The target was Immunity protein 53: MSLIKKIQNWYVNQCDGGWEHEFGITIESLDNPGWKVVIPLERTSCEKKEFNIVDIERSENDWIRCEVRDLKFYGYGGSENLEEIMSIFINYAYIE

The starting binder was a 125-residue nanobody: QVQLVESGGGLVQAGGSLRLSCAASGSSFVFLAMGWYRQAPGKQRELVAAITVQGVTHYADSVKGRFTISRGNAKNTVYLQMNSLSVEDTAVYYCAAAGLSGVVDLSDESSYDYWGQGTQVTVSS

The two are predicted to dock like this:
């Protein structure tokens, strides 16, 4: 199963007629350049899951910062790091 | 060109201990999971232990309480501390690592994209 299908499957599993109308997943490009990913965790399978901050810097344009705060997953990275951010989320979301 | 290199294998007496190490090179990303598989003569390769970038672990039932997996500070190094070894632990031990496909099950062998050459562990009675 591809990463995109795993992300889609997680999203579908959170949809209950209310959650998807109240909350939204955002993926934005940044002008530095880079990516910002925000995934709401409130009333999801991840609401009470711990997350250890991921902070990896390889170069000016190749870096990742991921954290959970205020019931949201925040993923930031350089221009080539979107797939890595989403993979970190999926690993976090599915592995118990 | 990712390479995984195991070390620490060898001959040990039953009841003894060994520590395996695996270092990855050539990766431009963090491995989401790393682990150890083993294959004894005439048997299929089986999961021994795995660990995620978040530190979540999974162990085969046959090694629980005796083996401990951990990741190094750089996160692309993994260790297996093996205590209370018995002859049934004799096998070739392989390091494995998952790429960016998104790991959902640590025991699913298809999640691991990169494999080492293996290191022999032999437990004498």
């Amino acid at each position: 199963m591809s990463l995109i299908k795993k992300i889609q499957n997680w999203y579908v599993n959170q949809c209950d007629g209310g959650w998807e109308h109240e909350f939204g997943i955002t993926i934005e490009s940044l002008d530095n350049p880079g990516w910002k990913v925000v995934i709401p965790l409130e009333r999801t399978s991840c609401e009470k899951k711990e997350f250890n901050i991921v902070d990896i810097e390889r170069s000016e344009n190749d870096w990742i910062r991921c954290e959970v705060r205020d019931l949201k997953f925040y993923g930031y990275g350089g221009s080539e790091n979107l797939e890595e951010i989403m993979s970190i989320f999926i690993n976090y979301a599915y592995i118990e | 060109q990712v390479q995984l290199v195991e070390s620490g294998g060898g001959l040990v007496q039953a009841g003894g201990s060994l520590r395996l190490s695996c270092a990855a090179s050539g990766s431009s990303f963090v491995f989401l999971a790393m682990g150890w598989y083993r294959q004894a003569p005439g048997k299929q390769r089986e999961l021994v232990a795995a660990i995620t970038v978040q530190g979540v672990t999974h162990y085969a039932d046959s090694v629980k309480g005796r083996f401990t997996i951990s990741r190094g500070n750089a996160k692309n190094t993994v260790y297996l501390q093996m205590n209370s070894l018995s002859v049934e632990d004799t096998a070739v031990y392989y390091c494995a690592a998952a790429g960016l496909s998104g790991v959902v099950d640590l025991s699913d062998e298809s999640s691991y994209d990169y494999w080492g050459q293996g290191t022999q562990v032999t437990v004498s009675s």

The site centred on a helical stretch of the target that included E83, E84, S87, I88 and N91. Around it lay the target's strand residues I56, R58 and D62, loop residues F51, N52, I95 and E96, and K6 near the N-terminus. Numbering runs sequentially along each chain and follows no antibody scheme. All structures were predicted, and every binding outcome was inferred from them without any measurement.

The first mutant, F29R, changed a CDR1 phenylalanine that rested against the target's E84. When it was introduced, the predicted complex was far tighter. The arginine formed salt bridges with target residues D62 and E84, which probably outweighed its closeness to the positive R58 and the loss of some CDR3 contacts. This mutant became the parent sequence.

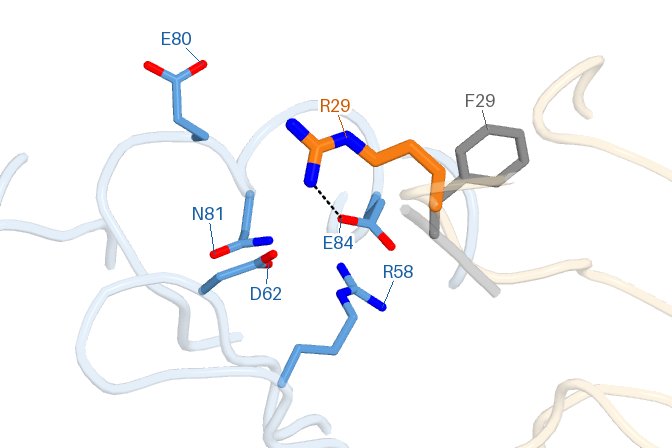
F29R, with the old side chain in gray, the new one in orange, and target residues including R58, D62 and E84 in blue. Only one of the repeated predictions is pictured each time, with dashes for its possible hydrogen bonds; the description keeps to bonds found in a majority of the models.

In CDR3, L100K replaced a leucine lying against the target's E83 and E84. After this mutation, the predicted affinity was lower. Despite the acids nearby, lysine found no steady partner, so it seemed to give up packing without gaining a salt bridge.

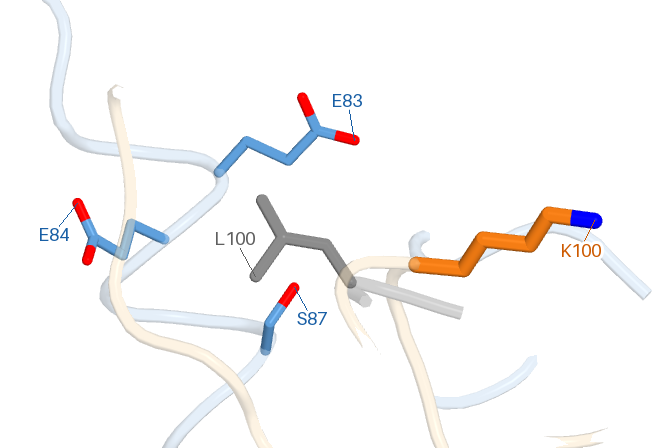
L100K beside target residues E83, E84 and S87.

Q54I altered a CDR2 glutamine that touched the target's F51 and made a backbone hydrogen bond to its N52. With isoleucine introduced, the computed affinity fell sharply. The binder could not be placed reliably, leaving no contacts to interpret. A branched, nonpolar side chain may have fitted this loop poorly.

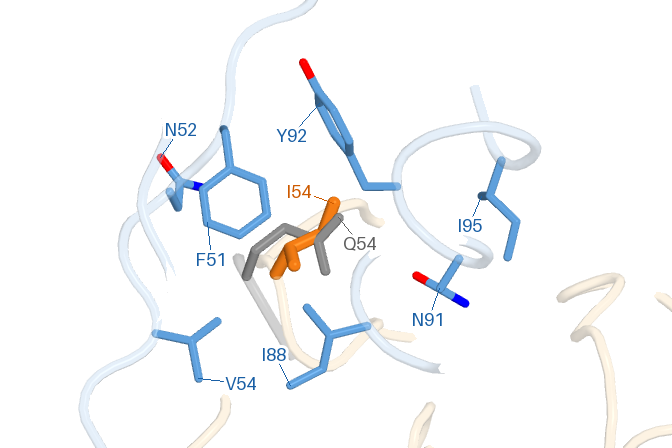
Q54I among target residues including F51, N52 and Y92.

Next came V30H, at a CDR1 valine that packed against the target's I56 and E84 and hydrogen-bonded to E84 through the backbone. The result was a looser predicted binder than the parent sequence. Histidine hydrogen-bonded to the target's R58 and D62 but left I56, while the binder's R29 lost its bridge to D62. The new polar contacts apparently did not repay those losses.

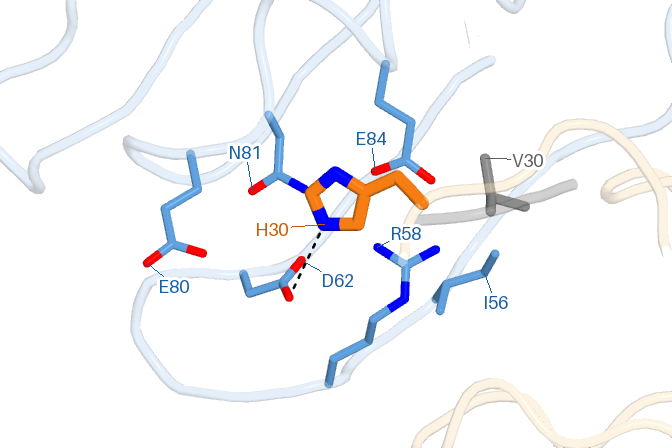
V30H near the target's I56, R58, D62 and E84.

L32N swapped out a CDR1 leucine seated on the target's S87, I88 and N91. Relative to the parent sequence, it made the nanobody a poorer predicted binder. Asparagine gained a hydrogen bond to S87 but lost I88, suggesting that nonpolar packing mattered more on this part of the helix.

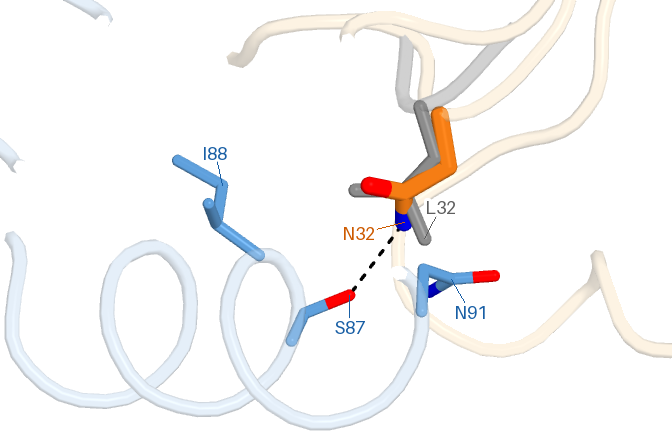
L32N against target residues S87, I88 and N91.

V30R returned to the valine on the target's I56 and E84. With it, the binder was expected to bind less avidly. Arginine formed salt bridges with the target's D62 and E84, but the I56 contact disappeared, as did the bridge from the binder's R29 to D62. The adjacent arginines may have competed for the same acids.

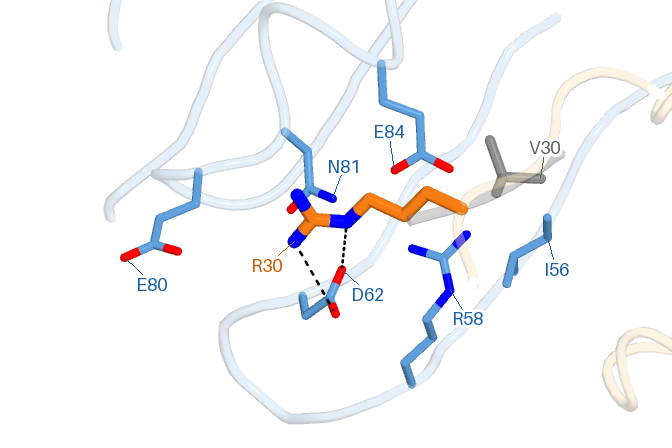
V30R with the target's I56, R58, D62 and E84.

T52S removed a methyl group from a CDR2 threonine that leaned on the target's I95. When it was introduced, the modelled complex was tighter. Serine only grazed I95, so the contacts did not explain the gain, though a smaller residue may have eased crowding. T52S joined F29R in the parent sequence.

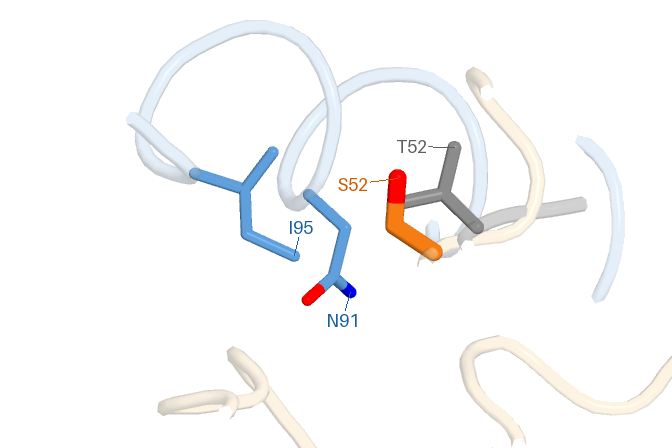
T52S beside target residues N91 and I95.

L32H put a ring in place of the CDR1 leucine, then touching the target's S87 and N91. After this change, the computed affinity was lower. Histidine hydrogen-bonded to S87 and contacted I88 and N91, but the binder's R29 lost several interactions, including its bridge to the target's D62. The polar ring perhaps suited this surface less well and shifted the loop.

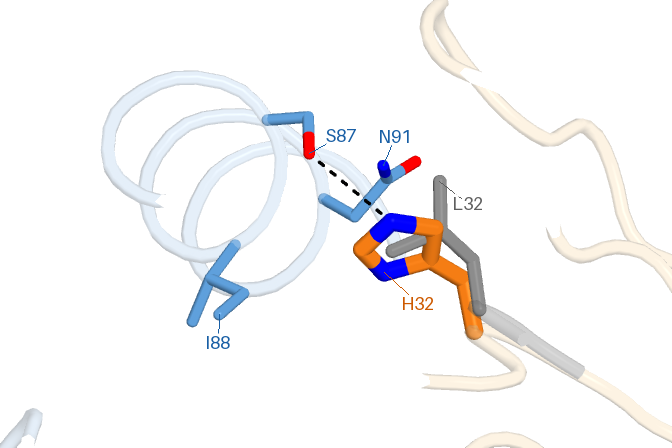
L32H facing the target's S87, I88 and N91.

V30I added a carbon to the CDR1 valine, which now lay against the target's I56, E84 and I88. With isoleucine in place, the predicted affinity rose. The partners and the backbone hydrogen bond stayed the same, so the larger side chain plausibly filled the hydrophobic space better. The mutation was carried forward.

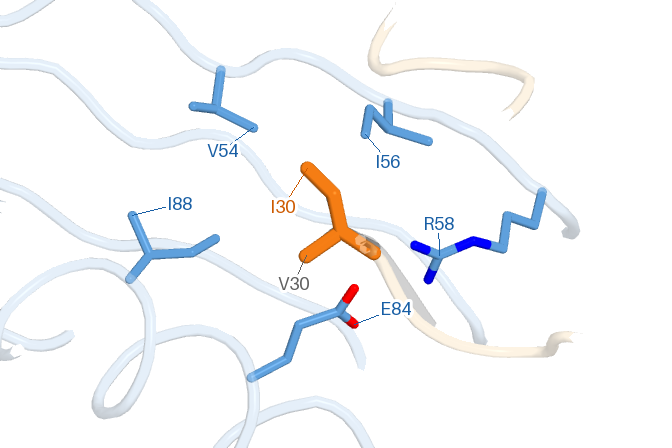
V30I among target residues including I56, E84 and I88.

S52I enlarged the CDR2 serine, which only brushed the target's N91 and I95. The resulting nanobody was predicted to be a far looser binder than the parent sequence. No trustworthy arrangement of the complex emerged, but the order of serine, then threonine, then isoleucine suggested limited room here.

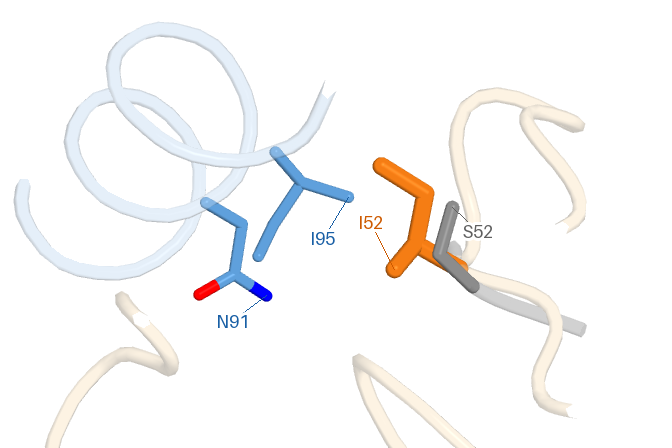
S52I near the target's N91 and I95.

S101G removed the side chain of a CDR3 serine that made a backbone hydrogen bond to the target's K6. Relative to the parent sequence, it gave a roughly equivalent predicted binder. Glycine kept that bond and added one to the target's S87, suggesting that the side chain contributed little. The parent sequence retained serine.

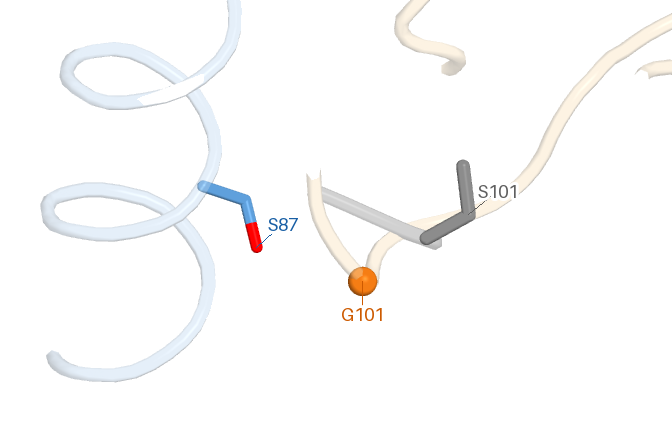
S101G beside target residue S87.

L100Y placed an aromatic ring where the CDR3 leucine met the target's E83, E84 and S87. With it, the binder was expected to hold the target less tightly. Tyrosine kept those partners and added a backbone hydrogen bond to S87, but the binder's S101 and L106 lost the target's K6 and I95, respectively. Accommodating the ring may have displaced the rest of CDR3.

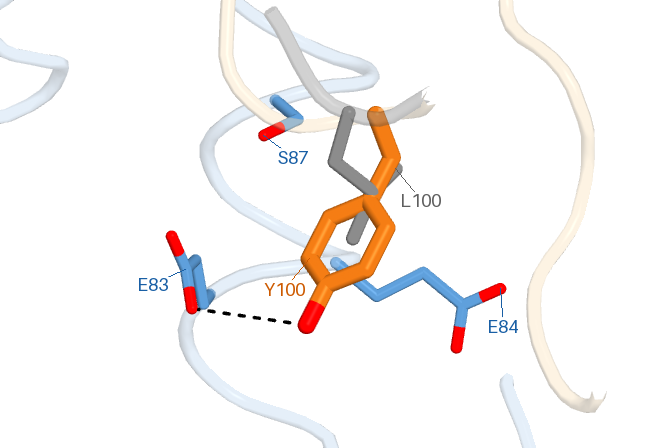
L100Y against the target's E83, E84 and S87.

L32E substituted an acid for the CDR1 leucine on the target's S87, I88 and N91. When it was introduced, the predicted complex was much weaker. Glutamate hydrogen-bonded to S87 and lost I88. Partly burying a negative charge against an already acidic helix was probably costly.

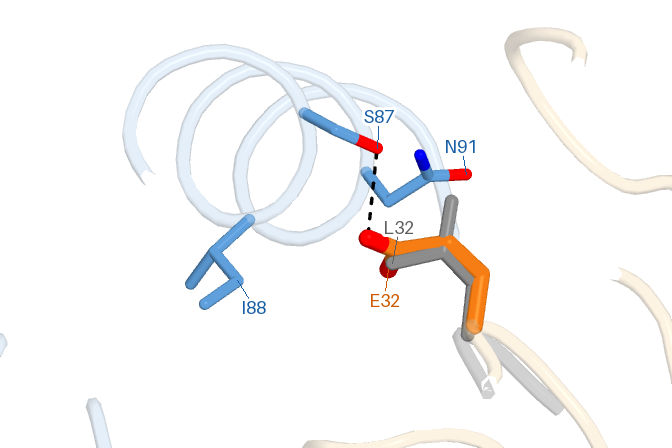
L32E with target residues S87, I88 and N91.

L100F again replaced the leucine resting on the target's E83, E84 and S87. After this mutation, the modelled affinity was lower. Phenylalanine merely skimmed S87, although the binder's R29 gained a salt bridge to the target's E83. As with tyrosine, a rigid ring seemed a poorer fit than leucine.

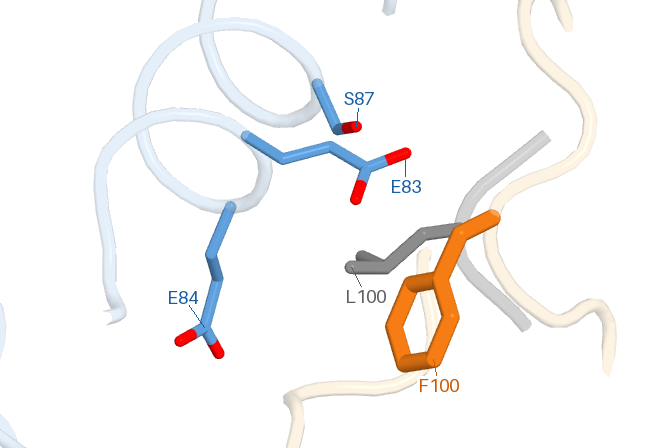
L100F near target residues E83, E84 and S87.

V56I lengthened a CDR2 valine that contacted the target's E96. With it introduced, the computed affinity fell. The isoleucine left E96 and scarcely reached the target's N52, while the binder's Q54 stopped packing against target residues N52 and Y92. The extra bulk may have nudged CDR2 out of position.

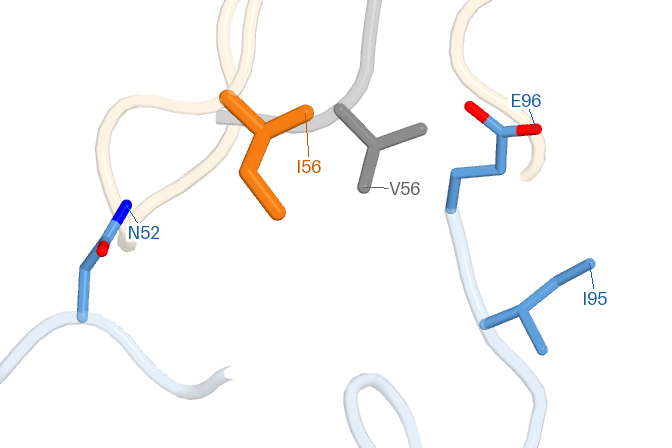
V56I beside the target's N52, I95 and E96.

I30P changed the CDR1 isoleucine that sat against the target's I56, E84 and I88, with a backbone hydrogen bond to E84. The result was a far looser predicted binder than the parent sequence, and its placement was too uncertain to read contacts from. Proline lacks an amide hydrogen and restricts the backbone, so it may have broken that bond or distorted the loop.

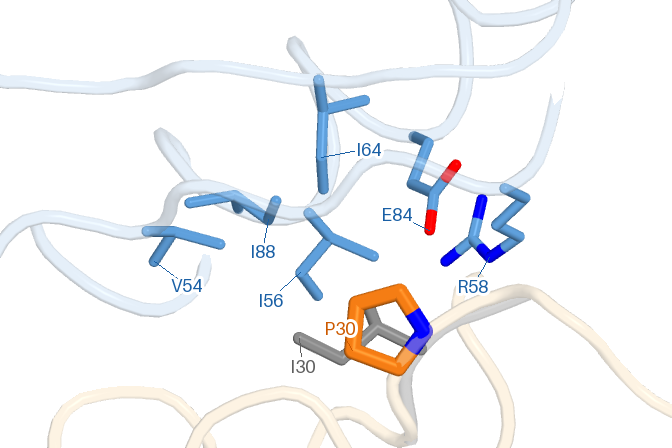
I30P laid onto the earlier design's pose, near the target's I56, E84 and I88.

The best design carried F29R, V30I and T52S. Its interface was modelled with confidence, and it was predicted to bind far better than the starting nanobody.

Its sequence was: QVQLVESGGGLVQAGGSLRLSCAASGSSRIFLAMGWYRQAPGKQRELVAAISVQGVTHYADSVKGRFTISRGNAKNTVYLQMNSLSVEDTAVYYCAAAGLSGVVDLSDESSYDYWGQGTQVTVSS

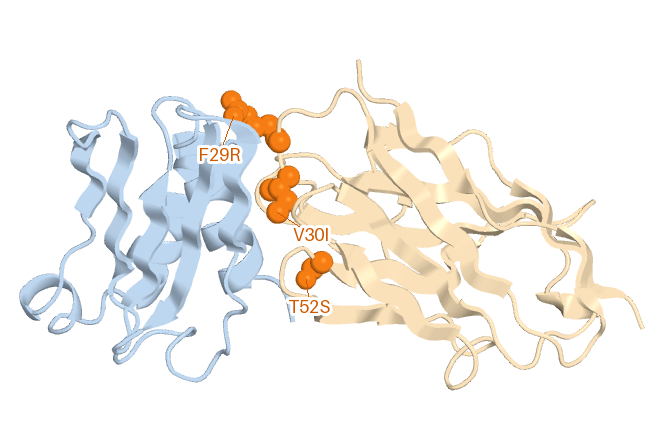
The whole final complex, with the target in pale blue, the binder in pale orange and the side chains that differ from the start as orange spheres.

Against this target, the predictions favored a CDR1 that combined a well-placed positive charge with aliphatic packing: arginine at 29 beside the target's E84, isoleucine at 30 against its I56 and I88, and leucine at 32 on the helix. In CDR2 they favored a small serine at 52, glutamine at 54 against the target's F51 and N52, and valine at 56. In CDR3 they preferred leucine at 100, while 101 accepted either serine or glycine.

They disfavored polar or charged side chains at binder positions 30 and 32, proline at 30, isoleucine at 52, 54 or 56, and lysine or aromatic rings at 100. A new hydrogen bond or salt bridge tended not to improve predicted binding when it came at the expense of aliphatic packing.